# Tuning a minibinder against a CdiI immunity protein

A tyrosine stands out in the binding site of this target, a CdiI immunity protein domain-containing protein from Variovorax. Both helices of a 68-residue minibinder gathered around its ring. All structures and binding outcomes described here came from computation, and none was measured.

Target sequence: MKRYELIENLTEVYFGQDYDYFGETGAEIMAEYRKACTPAELEALRVEIVDFMRSHPDLETDFPRRFERPAQPEDFGSTIREFLESVLAALK

Starting binder: SPFDHLTKEERQALIKELEAIKAAARAAIRQLRQQLKEKGEDNPELNAALAAAKQALGITDKMIFHAQ

Predicted starting complex, target first:
């Protein structure tokens, strides 16, 4: 199992090339993600995101190095920090 | 991965099947969105079908991700 596998899945699948099939906004896309996940997977994703943000002070450099740059709908901002914070808010 | 018991050849065959399901889910989503625009965005049957197609796409993409 790879570290940060759920972040990779989120960015590659839900905020990747197919993002607009899931919804027009980040909130709509996250609603679809939540429907496809168990509560345990949602919690694991939250933990992965918090861990990544704590471990990588320069998110704007380090996130795109590890993962595909996510498609960012307007409601999810324009920076990686804004994207990740918006995902965390949607997981509440 | 839930597919660790499969050979590489078996995973490739599974991925081919999943790609067909993915293409069908994409087509269904496009068709349902167009029908919602034509018949009204509040149509409950069309919205339920659209939600199911999006869920199928998400599950299928996740399976492909894990089978690779």
């Amino acid at each position: 199992m790879k570290r940060y596998e759920l972040i990779e899945n989120l960015t590659e699948v839900y905020f990747g090339q197919d993002y607009d099939y899931f919804g027009e906004t980040g909130a709509e896309i996250m609603a679809e993600y939540r429907k496809a996940c168990t509560p345990a997977e949602l919690e694991a994703l939250r933990v992965e995101i918090v861990d990544f943000m704590r471990s990588h002070p320069d998110l704007e450099t380090d996130f795109p190095r590890r993962f595909e740059r996510p498609a960012q709908p307007e409601d999810f901002g324009s920076t990686i920090r804004e994207f990740l914070e918006s995902v965390l808010a949607a997981l509440k | 991965s839930p597919f660790d018991h499969l050979t590489k050849e078996e995973r490739q065959a599974l991925i081919k099947e999943l790609e067909a399901i993915k293409a069908a889910a994409r087509a269904a989503i496009r068709q349902l969105r167009q029908q919602l625009k034509e018949k009204g965005e509040d149509n409950p049957e069309l919205n339920a079908a659209l939600a199911a197609a999006k869920q199928a796409l998400g599950i299928t993409d996740k399976m492909i991700f894990h089978a690779q």

That tyrosine, the target's Tyr21, was surrounded by Arg26, Ile29, Arg30 and Arg33 from the binder's first helix and Leu57 from its second. The second helix also ran past the target's Phe22, Ala36 and Val13 to an acidic patch around Glu5 and Glu8. Each variant was made from, and compared with, the incumbent, meaning the best design so far.

## The edge at target Lys35 and Ala36

Gln55Leu made the modelled interaction stronger. The glutamine, on the binder's second helix, had only grazed the target's Glu32 and Lys35, whereas leucine rested against Lys35 and Ala36. A lysine's carbon stem and an alanine's methyl group offer nonpolar surface, which probably suited leucine. This variant became the incumbent.

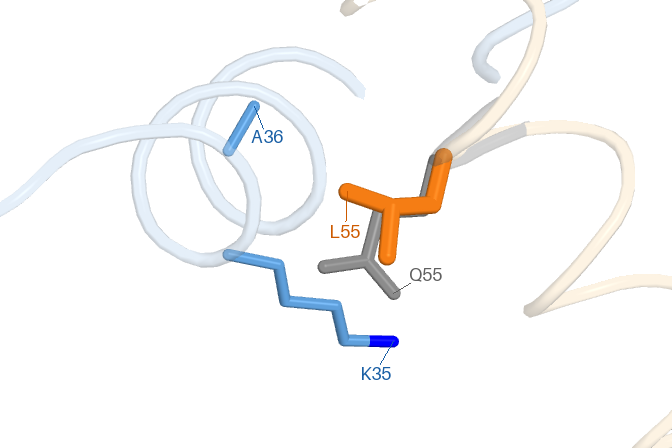
Gln55Leu is shown with the old side chain in gray, the new one in orange, and target residues Lys35 and Ala36 in blue. These views use one predicted model apiece and draw its polar contacts as dashes; a bond that most other predictions lack is treated as absent in the text.

## The first helix and target Tyr21

Arg26Asn was predicted to bind far more weakly and was set aside. The arginine had formed a salt bridge with the target's Asp18 while lying against Tyr21. The variant could not be placed reliably, so it is only an inference that asparagine was too short and polar to cover the ring.

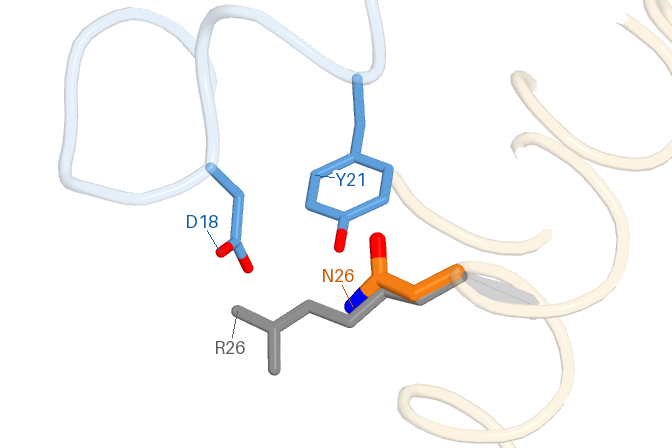
Arg26Asn is overlaid on the earlier design's pose, beside target Asp18 and Tyr21.

The predicted effect of Arg33Met was strongly negative. The binder's Arg33 had touched the target's Tyr21 and hydrogen-bonded to the backbone of Asp20 and Tyr21. No dependable pose emerged, but a methionine side chain cannot donate such bonds, which may explain the loss.

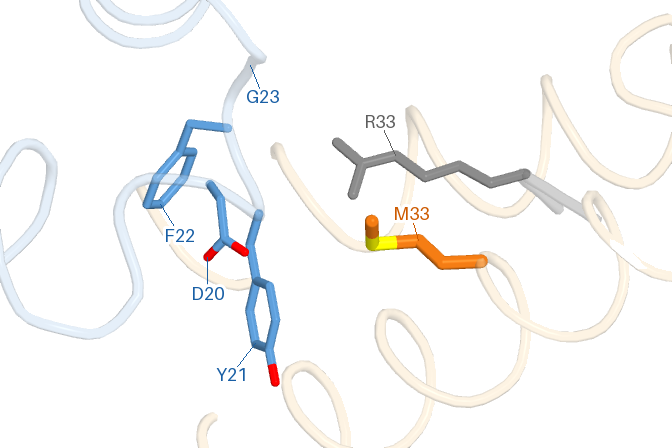
Arg33Met is shown with target Asp20, Tyr21, Phe22 and Gly23.

With Arg26Trp, the design was expected to be a much weaker binder. Tryptophan offers plenty of nonpolar surface but cannot replace the salt bridge to the target's Asp18. Its rigid bulk may also have fitted poorly beside Tyr21, though the new geometry remained uncertain.

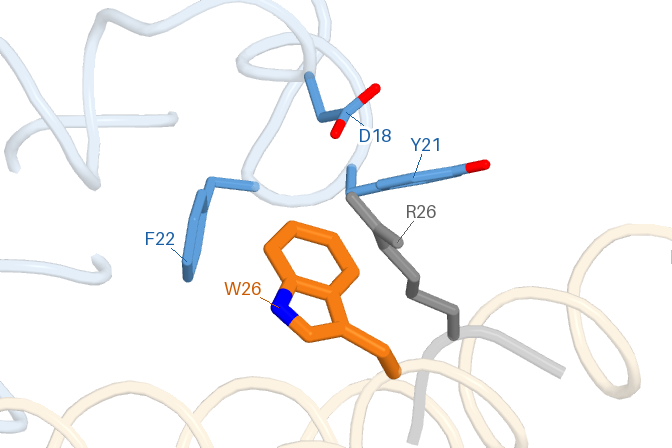
Arg26Trp is shown with target Asp18, Tyr21 and Phe22.

## Along the second helix

Gly58Leu was predicted to be very harmful. The binder's glycine had made only glancing contact with the target's Tyr14 and Phe22, and the variant had no trustworthy pose. Sparse contact at a glycine need not mean a cavity: the helix may have approached too closely to admit leucine.

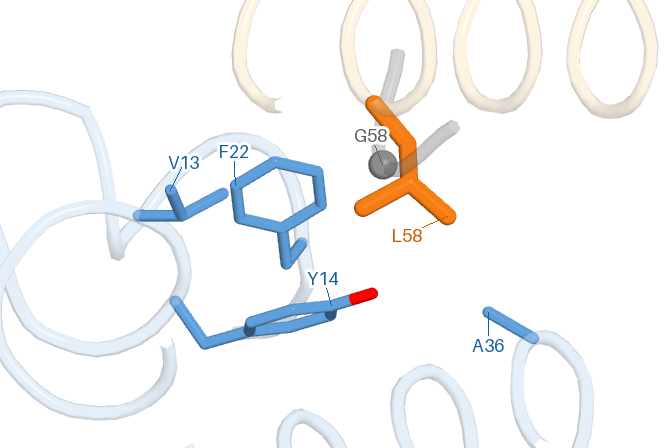
Gly58Leu is shown with target Val13, Tyr14, Phe22 and Ala36.

Leu55Arg weakened the modelled interaction, so leucine stayed. The mutation put a positive charge where leucine had leaned on the target's Lys35 and Ala36. Repulsion from that lysine is plausible, although the new contacts could not be established.

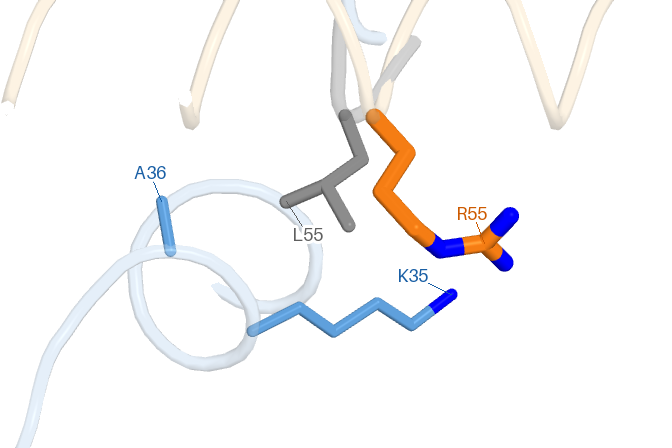
Leu55Arg is shown with target Lys35 and Ala36.

The Phe65Thr variant was predicted to bind much more weakly. The binder's phenylalanine had stretched across the target's Glu5, Glu8, Asn9 and Glu12, and the variant gave no reliable pose. Lost coverage may have mattered in this incumbent, as may threonine's branching near the backbone, which helices tend to disfavor.

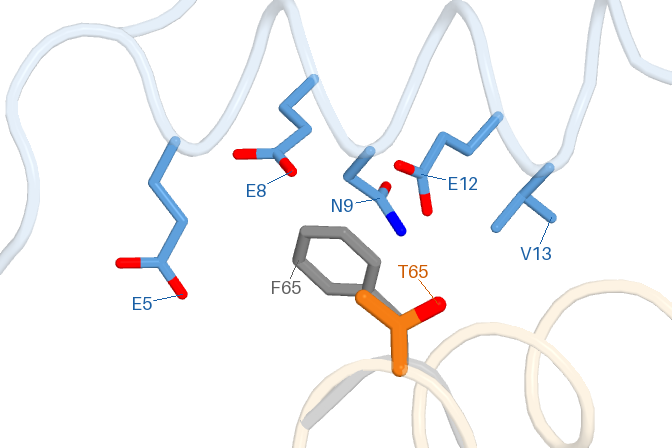
Phe65Thr is overlaid on the earlier design's pose, beside target Glu5, Glu8, Asn9, Glu12 and Val13.

## Side chains around the tyrosine ring

Ile29Val had a negative predicted effect. Valine, on the first helix, still touched the target's Tyr21, though with one carbon fewer it perhaps fitted less snugly. Elsewhere, the binder's Ile59 gained contact with the target's Ala36, while the binder's Phe65 lost the target's Glu12. Isoleucine was retained.

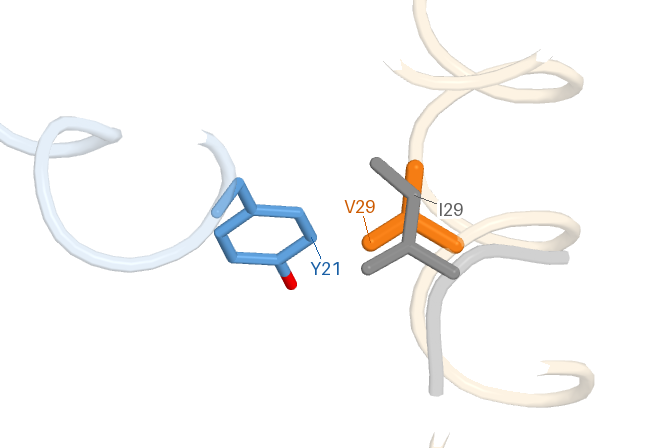
Ile29Val is shown with target Tyr21.

After Leu57Ile, the modelled interaction became far weaker. Leucine had nestled against the target's Tyr21 and Phe22, while the variant could not be positioned with confidence. These side chains are isomers, so the likely cause was shape, with the branch moved closer to the backbone.

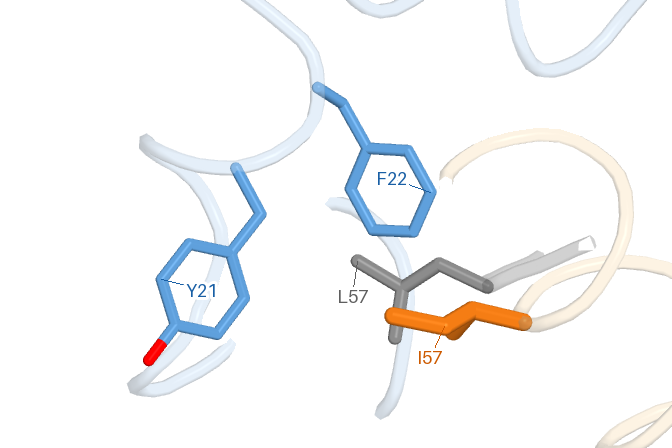
Leu57Ile is shown with target Tyr21 and Phe22.

Arg33Ile was expected to give a far weaker binder. Its pose was unresolved, but isoleucine, like methionine, could not reproduce arginine's hydrogen bonds to the target backbone at Asp20 and Tyr21. Together, the two variants suggested that nonpolar contact alone was insufficient here.

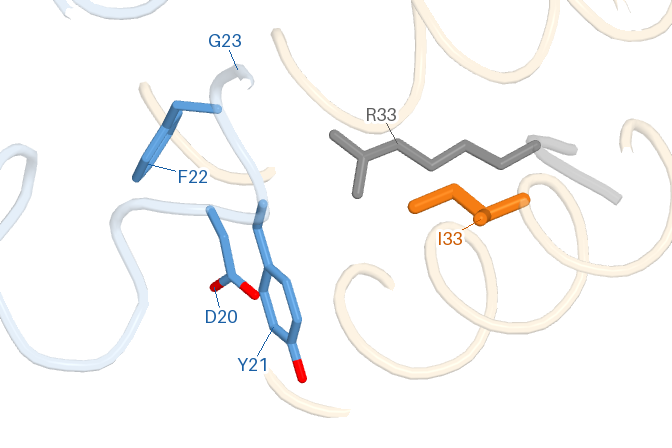
Arg33Ile is shown with target Asp20, Tyr21, Phe22 and Gly23.

For Arg26Thr, the predicted effect was strongly negative. No convincing arrangement replaced arginine's contacts with the target's Asp18 and Tyr21. Like asparagine, threonine may have lacked the reach to cover the ring. The incumbent still carried only Gln55Leu.

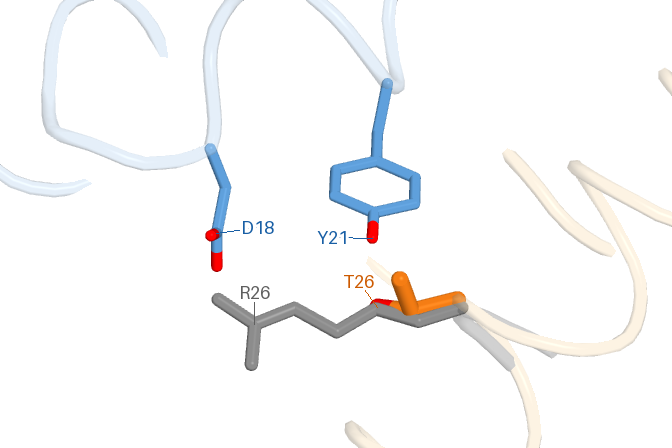
Arg26Thr is overlaid on the earlier design's pose, beside target Asp18 and Tyr21.

## Near target Val13 and Phe22

Asp61Met was predicted to bind far more tightly. On the binder's second helix, aspartate had touched the target's Val13 while holding a negative charge close to the target's Asp18. Methionine kept the valine contact without that charge, probably both relieving repulsion and giving valine a better-matched neighbor. It joined Leu55 in the new incumbent.

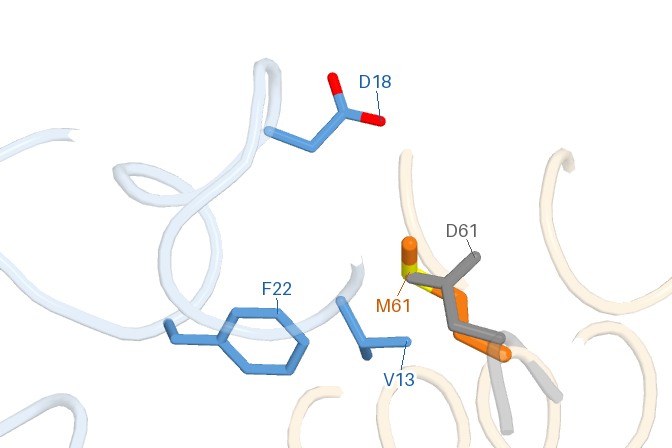
Asp61Met is shown with target Val13, Asp18 and Phe22.

Lys54Arg was predicted to be harmful and was dropped. Both side chains reached from the second helix to the target's Phe22 and Glu32, but arginine moved the backbone hydrogen bond from Phe22 to Tyr21 and also pressed against that tyrosine. The binder's Arg33 lost its own hold on Tyr21, suggesting that the arginines competed. Farther away, the binder's Phe65 lost contact with the target's Glu12.

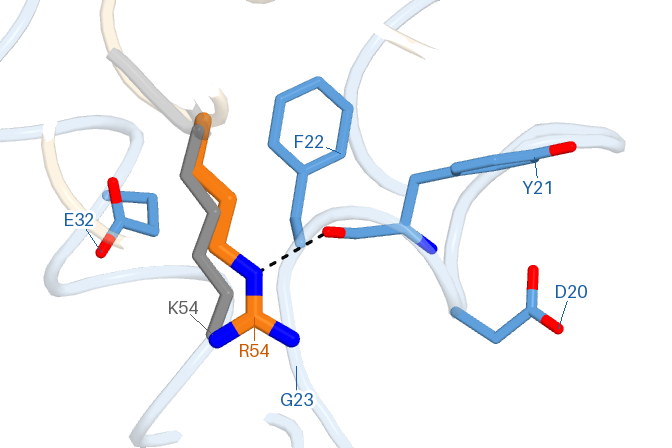
Lys54Arg is shown with target Asp20, Tyr21, Phe22, Gly23 and Glu32.

## The target's acidic patch and Asp18

Phe65Ser left the modelled interaction about the same, and the incumbent stood. Serine merely brushed the target's Glu12, giving up phenylalanine's broad coverage, and the binder's Lys62 lost its hydrogen bond to the target's Ala36. The ring thus appeared dispensable here. The contrast with threonine could reflect either the side chain itself or added support from Met61.

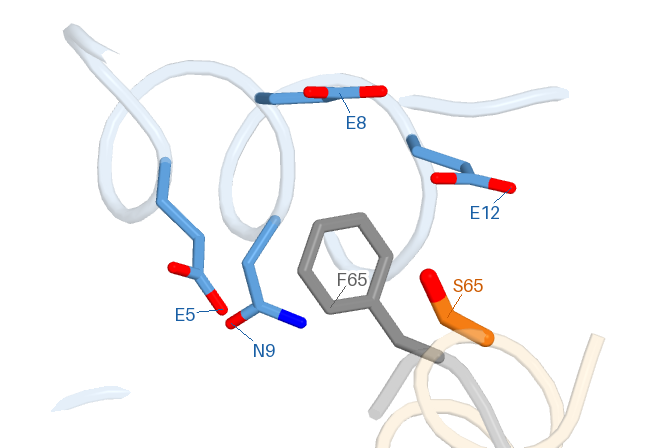
Phe65Ser is shown with target Glu5, Glu8, Asn9 and Glu12.

Arg26Leu was predicted to be harmless, but brought no gain and was not kept. Leucine maintained contact with the target's Tyr21 without the salt bridge to Asp18, although the binder's Leu57 slipped off the tyrosine. Suitable packing may therefore have mattered more than charge. However, the other mutations at position 26 preceded Met61, which may have made the design more forgiving.

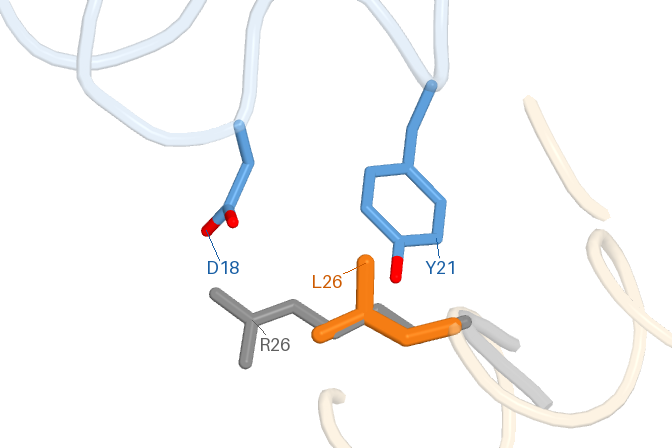
Arg26Leu is shown with target Asp18 and Tyr21.

## Between target Asn9 and Glu41

Lys62Tyr made the modelled interaction much weaker. The lysine, on the second helix, had a hydrogen bond to the target's Ala36 backbone and a salt bridge with Glu41, whereas tyrosine only skimmed Asn9 and Val13. The binder's Leu55 and Phe65 also lost contact with the target's Lys35 and Asn9, respectively, as though the bulky ring had disturbed the helix's seating.

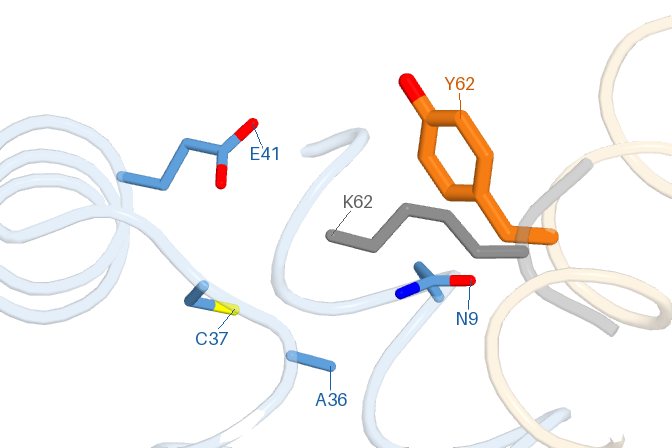
Lys62Tyr is shown with target Asn9, Ala36, Cys37 and Glu41.

The predicted effect of Lys62Arg was roughly neutral, leaving the incumbent in place. Arginine preserved both the hydrogen bond to the target's Ala36 backbone and the salt bridge with Glu41, consistent with one long, positive side chain standing in for another.

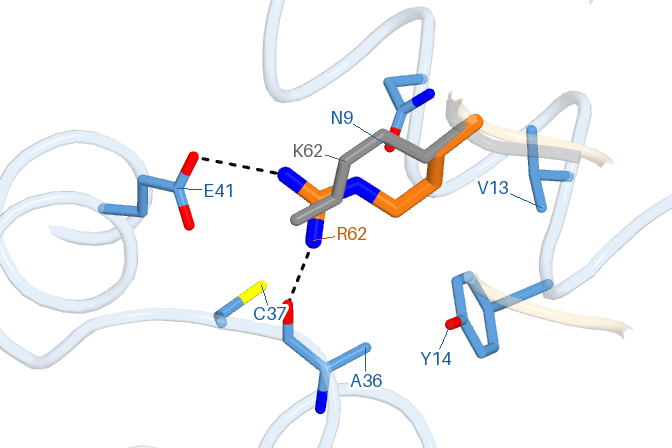
Lys62Arg is shown with target Asn9, Val13, Tyr14, Ala36, Cys37 and Glu41.

Lys62Thr was expected to be a stronger binder and was carried forward. Threonine exchanged lysine's interactions with the target's Ala36 and Glu41 for a hydrogen bond to Asn9. A short side chain gives up less freedom on binding, which may have made this a favorable trade.

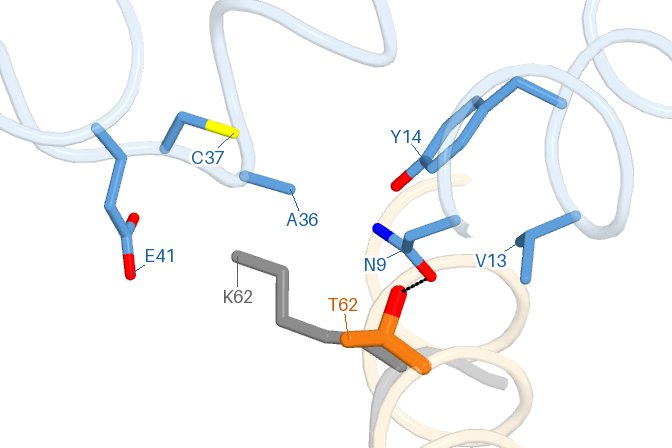
Lys62Thr is shown with target Asn9, Val13, Tyr14, Ala36, Cys37 and Glu41.

## The whole interface

The best design overall was Gln55Leu/Asp61Met/Lys62Thr, which was predicted to bind far more tightly than the starting binder. In its confidently modelled interface, Met61 touched the target's Phe22 as well as Val13.

Final binder: SPFDHLTKEERQALIKELEAIKAAARAAIRQLRQQLKEKGEDNPELNAALAAAKLALGITMTMIFHAQ

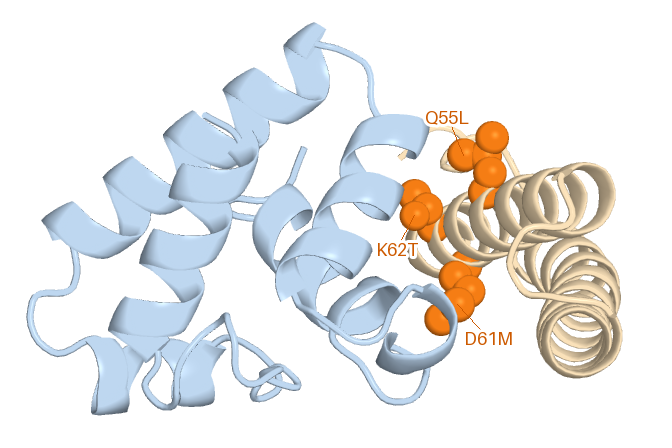
The final complex is shown with the target in pale blue, the binder in pale orange, and side chains that differ from the start as orange spheres.

The predictions favored a binder that enclosed the target's Tyr21 and Phe22 with well-fitted side chains: isoleucine at binder position 29 and leucine at 57, with Arg33 and Lys54 hydrogen-bonding to the target backbone. Position 26 suited arginine or, at least alongside Met61, leucine. The binder's Lys22, Arg30 and His66 added polar contacts but were never varied.

Along the second helix, the predictions favored nonpolar leucine at 55 and methionine at 61, glycine over leucine at 58, and a small hydrogen-bonding threonine at 62. Position 65 accepted phenylalanine or, with Met61 present, serine. They argued against like charges near the target's Asp18 or Lys35, bulky aromatics at binder positions 26 and 62, short polar residues at 26, nonpolar replacements at 33, and threonine at 65. Even conservative swaps at 29, 54 and 57 weakened predicted binding.